Designing a minibinder against a bacterial resolvase-like protein

This site on a bacterial resolvase-like protein mixes greasy side chains with charged ones. A binder has to cover the nonpolar surface while leaving nearby charges either paired or exposed to water.

Target sequence: MTGLKIGYARVSTTGQDLTAQREGLIAFGVHPDEVYVDHGLTGTNRTRPGLREALAAVRSGDTLVVTKLDRLARSLPDARNIADELTTKGVTLSIGGS

Starting binder, 94 residues: SEFEELVKLAEEAIKAFEEKYKKGMSVDEAIKDLVKRVKKVVRKLKSKQEAKLFIFMVFEGVKDYLKENNLSRYEDILLKDLEEIFREAEKELQ

In silico complex, binder last:
């Protein structure tokens, strides 16, 4: 069985941005029920429940599809942690959508 | 993975900058050396998003090091040089 595509988007507070990123992920083959979202508000909240849910959903052989690679990590240590988790889980990262 | 490799390359560039400064290279010369190293990596990247993330990680790591060593006055020069690398790369990347 081939792996699934799990989508992750970090969106602004506008509904137009959410719709655009969601549609981009779906066009890449992500099922609508497998799109996870965090809002990139001006706040200082460093928890990213959408990313955590996406990382919890992926299994070995799956692909994590992100709309904006440069919005995936907030710092170098954060990027290292995400990279380590994806490698440990055997999950491929793909850039999808616009 | 390609994402892990990008992170590794950024870590290596930052470490090289730190080591050269620790060995007595002036901060101006260390920034010039860093710029050359960053250009080499960016030429090999596949996309604008990869270049943007790589440059962001390098900038953040070197900026933090500059602050720790009371060299914050060089942050603007660092930013300007790294942004120029990204602008040049944008012309050739998707």
């Amino acid at each position: 069985m081939t792996g699934l595509k799990i989508g992750y988007a970090r969106v602004s507070t506008t509904g137009q941005d959410l719709t655009a990123q969601r549609e981009g992920l779906i066009a890449f083959g992500v099922h609508p029920d497998e799109v996870y979202v965090d809002h990139g508000l001006t706040g200082t909240n460093r928890t990213r429940p959408g990313l955590r849910e996406a990382l919890a959903a992926v299994r070995s052989g799956d692909t994590l599809v992100v709309t904006k690679l440069d919005r995936l990590a907030r710092s170098l240590p954060d990027a290292r942690n995400i990279a380590d988790e994806l490698t440990t889980k055997g999950v491929t990262l793909s850039i999808g959508g616009s | 993975s390609e994402f892990e490799e990008l992170v590794k390359l950024a870590e290596e560039a930052i470490k090289a900058f730190e080591e050269k400064y620790k060995k007595g290279m002036s901060v101006d010369e260390a920034i010039k050396d860093l710029v050359k190293r960053v250009k080499k990596v960016v030429r090999k990247l596949k996309s604008k998003q990869e270049a943007k993330l790589f440059i962001f990680m390098v900038f953040e790591g070197v900026k933090d090091y500059l602050k720790e060593n009371n060299l914050s006055r060089y942050e603007d020069i660092l930013l300007k040089d790294l942004e120029e690398i990204f602008r040049e790369a944008e012309k050739e990347l998707q």

All structures and binding outcomes here are computational estimates, and none has been measured.

The binder starts with helix 1 lying against the target helix that carries L76 and R80, and helix 3 near target L69 and D70. Each candidate makes substitutions in the binder and is compared with the incumbent, the best design so far.

1. Q49→L and F56→Q. Q49 hydrogen-bonds to the backbone of target L69 and touches L69 and I95, while F56 rests on target R74. Predicted affinity decreases sharply, and no reliable pose emerges. Losing either the hydrogen bond or the aromatic surface could be responsible.

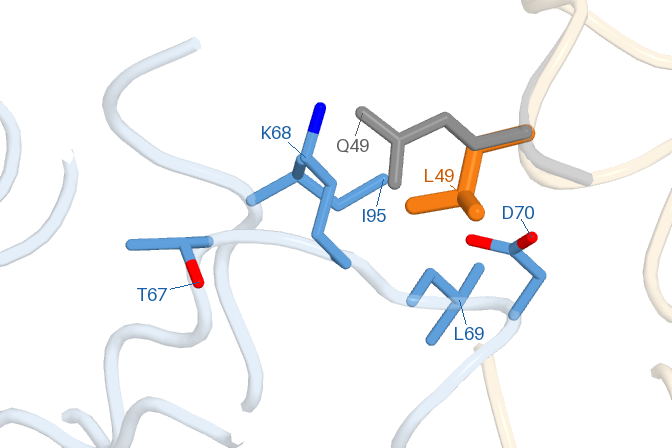
Q49→L laid onto the incumbent's pose near target L69 and I95, with the old side chain gray, the new one orange and target residues blue. Here and below, any dashes link polar atoms that lie close in one sampled model; a bond that most other predictions lack is treated as absent in the text.

2. E4→Q and M57→V. E4 forms a salt bridge with target R80 but sits near the like charge of D84, and M57 touches target L76. The pair is computed to be strongly unfavorable. The binder's placement is uncertain, though valine, shorter and a poorer helix former than methionine, may be part of the problem.

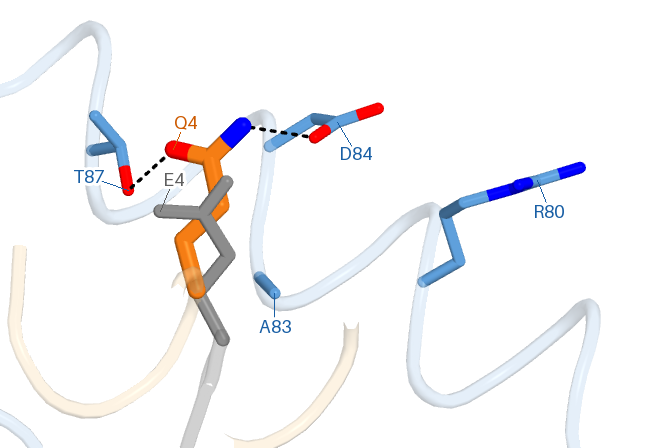
E4→Q near target R80 and D84.

3. Q49→L and F56→E. This again replaces the glutamine bonded to target L69 and the ring lying on R74. A large decrease in predicted affinity follows, with no dependable pose. Any attraction between the new glutamate and target R74 apparently cannot repay what is removed.

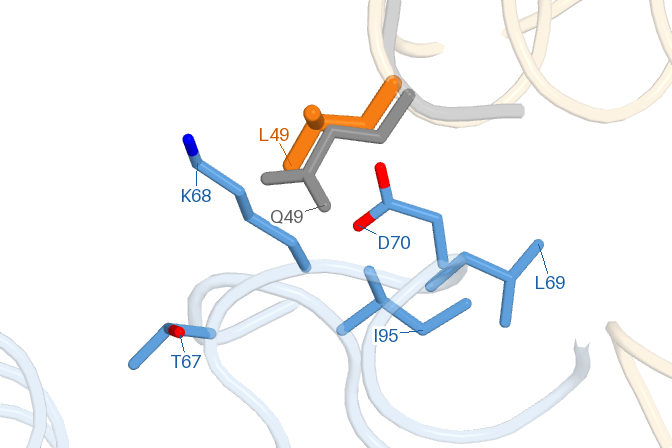
Q49→L beside target L69, D70 and I95.

4. Q49→D and E50→L. Q49 contacts target L69 and I95, whereas E50 only grazes L69. These substitutions are expected to reduce affinity. The model settles on no clear arrangement, but aspartate lacks glutamine's reach and its side-chain hydrogen-bond donor, which may matter here.

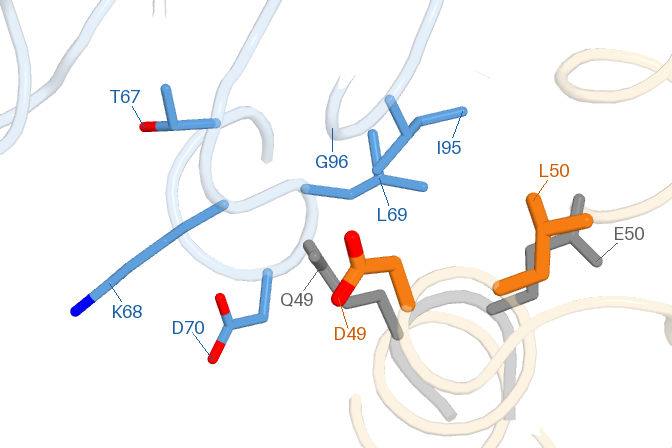
Q49→D and E50→L near target L69 and I95.

5. E4→L and E50→H. E4 lies by target R80 and D84, and E50 at the fringe of L69. Predicted affinity is essentially unchanged, so the starting design stays. L4 meets target A83 and H50 meets L69, while Q49 loses its packing against L69 and L53 its contact with D70. Gains and losses may cancel.

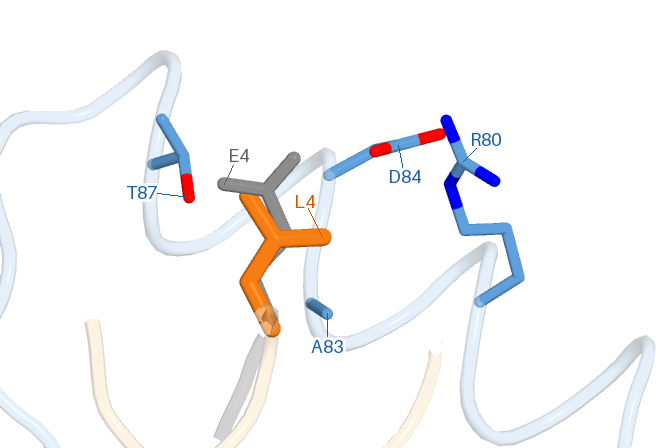
E4→L among target R80, A83 and D84.

6. E4→W and E11→D. Both glutamates pair with target R80, and E11 also leans on L76. The result is computed to be highly unfavorable, without a trustworthy pose. Tryptophan removes one acid and aspartate shortens the other, possibly leaving the arginine without a partner.

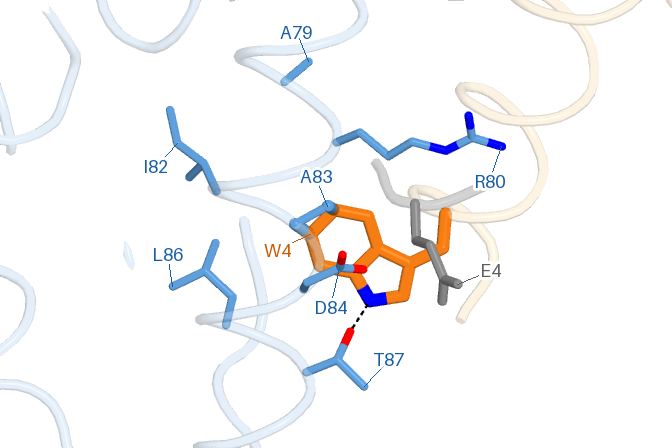
E4→W near target R80, A83 and T87.

7. A10→L and E11→K. A10 scarcely reaches target L76, while E11 contacts both L76 and R80. Predicted affinity decreases steeply. No binding mode is well defined, but a positive charge facing target R80 is a plausible cause, as is crowding by the larger leucine.

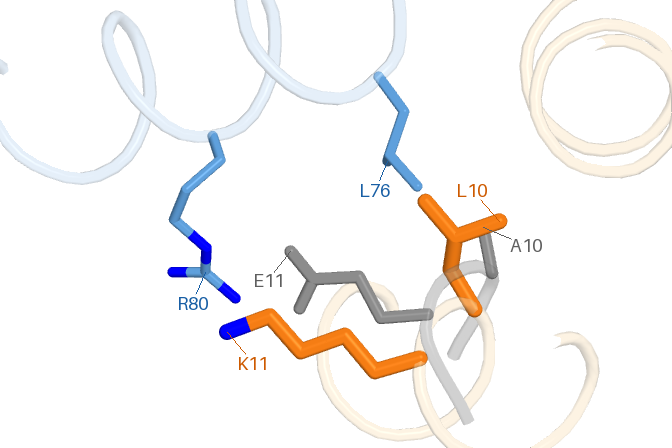
E11→K and A10→L laid onto the incumbent's pose, with target L76 and R80.

8. I14→V and E60→L. I14 only brushes target L76, and E60 has no consistent target contact. Together the substitutions are expected to enhance affinity greatly, and this candidate becomes the incumbent. V14 now sits against target L76 and L60 against R74 and S75, so closer packing may explain the gain. Elsewhere, Q49 moves its hydrogen bond from the backbone of target L69 to that of I95, L53 gains I95, F56 gains L69, and F3 leaves L72.

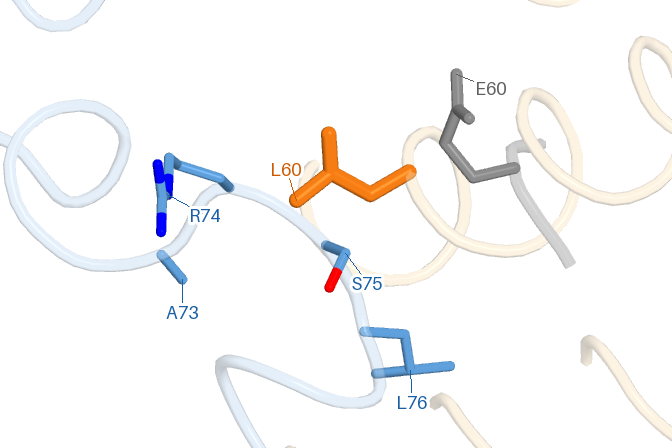
E60→L beside target R74 and S75.

9. L53→I and M57→W. L53 lies against target L69 and I95, and M57 against L76 and A79. This combination is computed to be very unfavorable, and the binder cannot be placed reliably. Both replacements remain hydrophobic, which suggests a problem of shape.

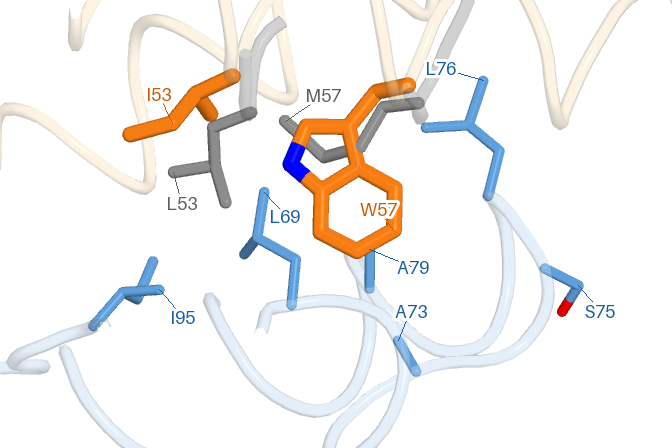
M57→W and L53→I facing target L69, L76, A79 and I95.

10. F3→R and E11→Y. F3 covers target L69, A83 and L93, while E11 touches L76 and pairs with R80. Predicted affinity decreases by a wide margin. With no credible pose to inspect, the likely costs are a charge on a greasy patch and a lost salt bridge.

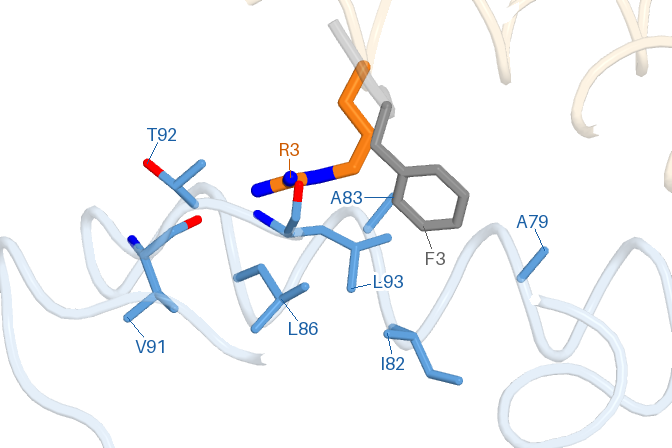
F3→R laid onto the incumbent's pose near target I82, A83 and L93.

11. L53→F and D64→F. L53 contacts target L69 and I95, and D64 just skims S75. The two rings are expected to reduce affinity substantially. No convincing complex forms in the model, so contacts cannot explain the loss.

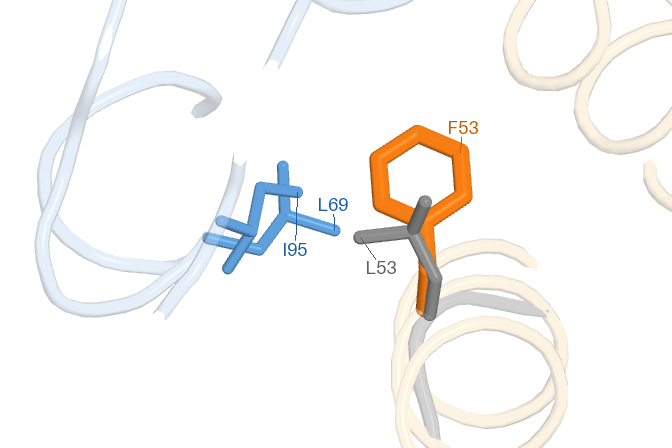
L53→F laid onto the incumbent's pose beside target L69 and I95.

12. E4→M and L60→S. E4 pairs with target R80, hydrogen-bonds to T87 and remains close to D84, while L60 rests on R74 and S75. Predicted affinity increases, and both substitutions carry forward. M4 packs against target A83, S60 touches S75 and bonds to the L76 backbone, and Q49 returns its hydrogen bond to L69. Relief of acid-to-acid repulsion and the serine's new bond could each contribute.

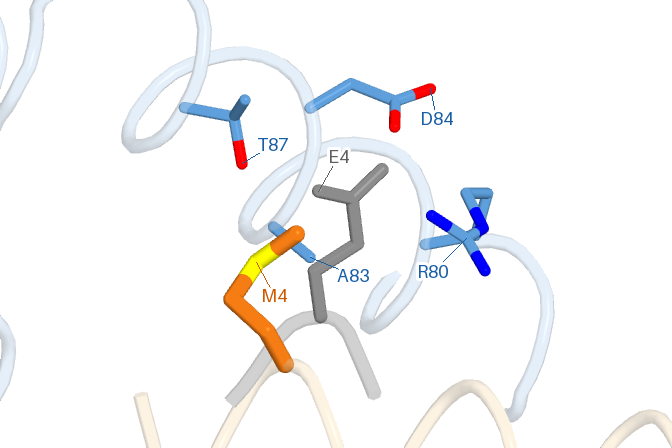
E4→M among target R80, A83, D84 and T87.

13. F3→V and K52→R. F3 spans target L72, A79, I82, A83 and L93, and K52 forms a salt bridge with target D70. The candidate is computed to be unfavorable. The pose shifts, with V3 reaching only L93 while R52 keeps the bridge. Lost hydrophobic coverage therefore seems the likelier cause.

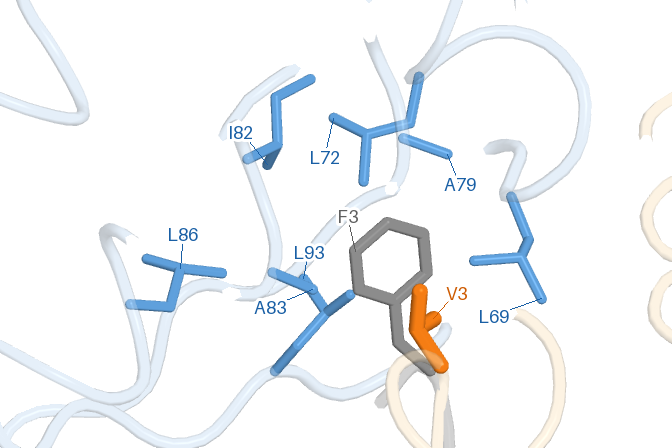
F3→V near target L72, A79, I82, A83 and L93.

14. L53→H and M57→R. L53 touches target L69 and D70, and M57 covers L76 and A79. Predicted affinity decreases markedly. The binder adopts a different pose, with H53 on target I95 and R57 bonded to the S98 backbone. Arginine may be a poor match for the nonpolar surface that methionine occupies in the incumbent.

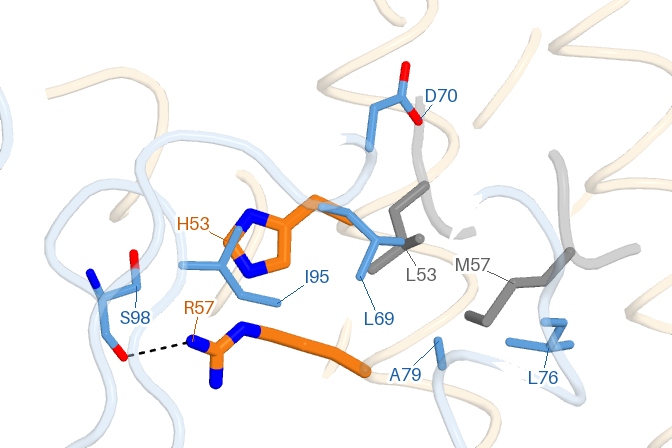
L53→H and M57→R with target L69, L76, I95 and S98.

15. S1→N and V14→I. S1 has no stable target contact, and V14 at this stage only grazes target L76. This pair is expected to reduce affinity greatly. N1 brushes target T92 and L93, and I14 remains marginal at L76. These contacts do not account for so large an effect.

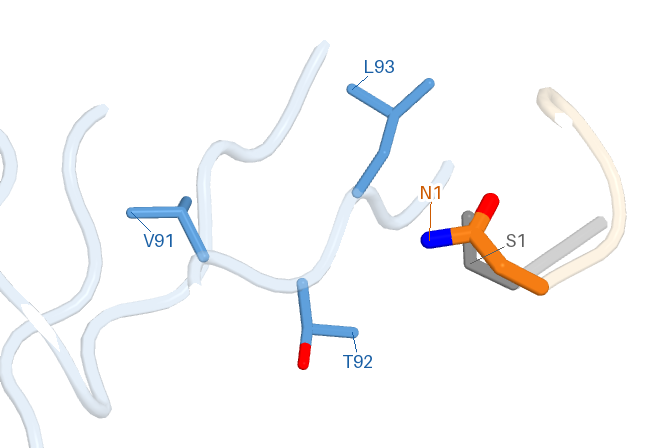
S1→N near target V91, T92 and L93.

16. E11→S and E50→R. E11 engages target L76 and R80, while E50 hardly meets L69. The substitutions are computed to be strongly unfavorable, leaving the pose unresolved. Serine has neither the length nor the charge of glutamate, a likely cost, although the added arginine may also contribute.

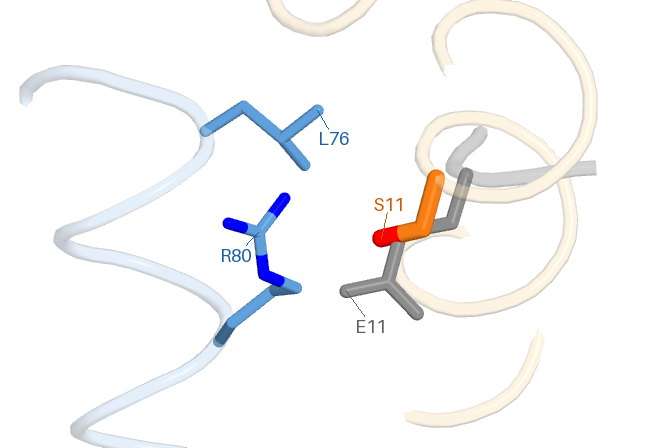
E11→S beside target L76 and R80.

17. M4→L and L53→D. M4 rests on target A83, and L53 on L69 and D70. Predicted affinity increases greatly, making this the new incumbent. L4 reaches target R80, A83 and T87, and D53 lies against L69 and I95. S1 gains a hydrogen bond to target T87, while F3 trades L72, A79 and I82 for L69 and I95. Leucine's broader packing may help, but it touches only A83 in candidate 5, so context seems to matter. The contacts do not explain why aspartate is accepted beside nonpolar residues.

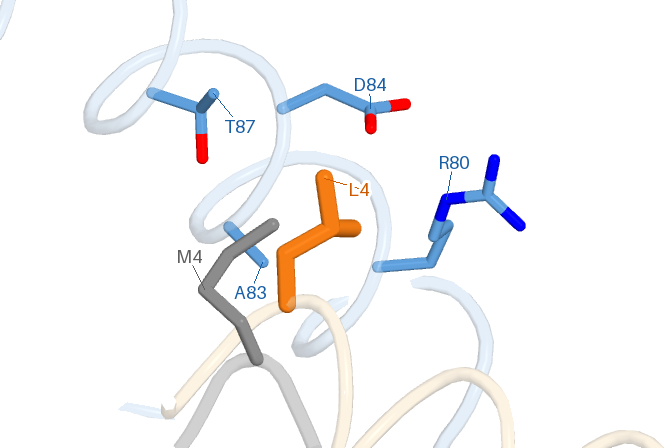
M4→L among target R80, A83 and T87.

18. S1→P and F56→Y. S1 bonds to target T87, and F56 lies over L69 and D70. Predicted affinity stays about level, and the incumbent is kept. P1 makes no lasting contact, while Y56 retains the ring's packing and adds a hydrogen bond to the backbone of target A73. One bond may offset the other.

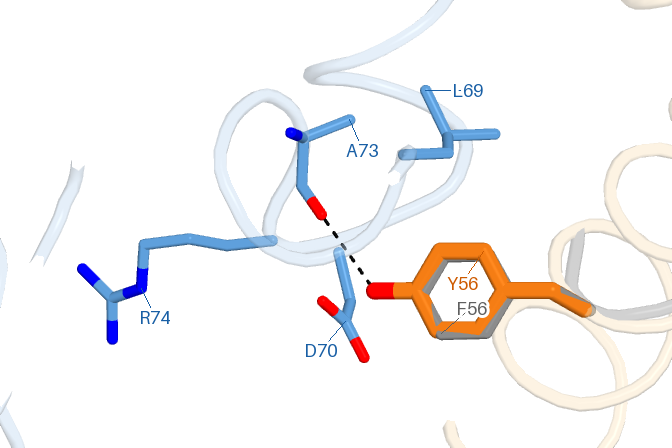
F56→Y near target L69, D70 and A73.

19. S1→V and E11→M. S1 again starts bonded to target T87, and E11 lies along L76 and R80, pairing with the arginine. The change is expected to reduce affinity. V1 loses hold of the target, M11 keeps the packing without the salt bridge, and L4 loses contact with R80. Packing alone apparently does not replace the missing polar interactions.

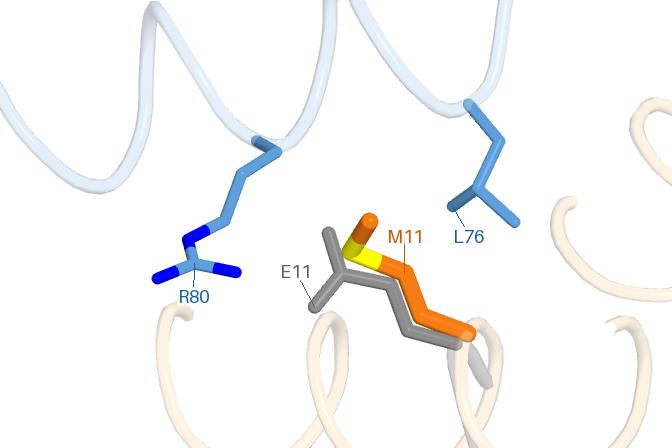
E11→M beside target L76 and R80.

The best design overall is candidate 17, which differs from the start by E4→L, I14→V, L53→D and E60→S. Its predicted affinity is much higher than the starting binder's, and its interface is modelled with confidence.

Final sequence: SEFLELVKLAEEAVKAFEEKYKKGMSVDEAIKDLVKRVKKVVRKLKSKQEAKDFIFMVFSGVKDYLKENNLSRYEDILLKDLEEIFREAEKELQ

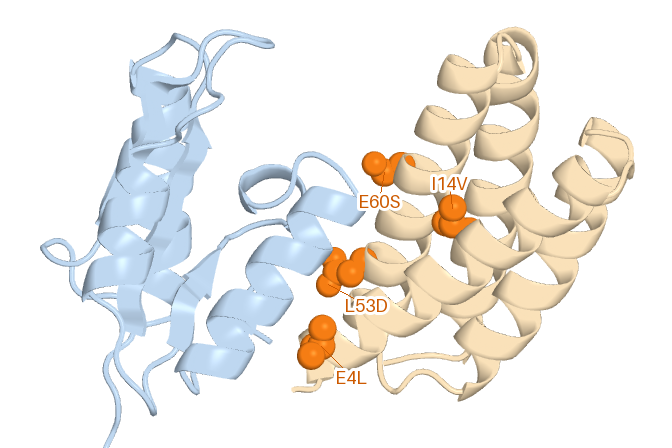
The final complex, with the target pale blue, the binder pale orange and side chains that differ from the start as orange spheres.

Because every candidate changes two positions, preferences for individual residues are inferences. On binder helix 1, the predictions favor a large hydrophobe at position 3 for target L69, A83, L93 and I95, and a medium aliphatic residue at 4 beside R80, A83 and T87. Binder V7 covers target A79 and R80, V14 meets L76, and S1 bonds to T87. Glutamate at 11, paired with target R80, is the most consistent preference, since every candidate that replaces it loses predicted affinity.

On binder helix 3, the predictions favor glutamine at 49 near target I95, an aromatic ring at 56 over L69 and D70, and flexible methionine at 57 against L69 and L76. Aspartate at 53 and serine at 60 are accommodated, though neither is tested alone. The changes to avoid, by these predictions, are shrinking or charging position 3, shortening or removing the acid at 11, giving up the ring at 56, and placing branched, bulky or charged side chains at 57.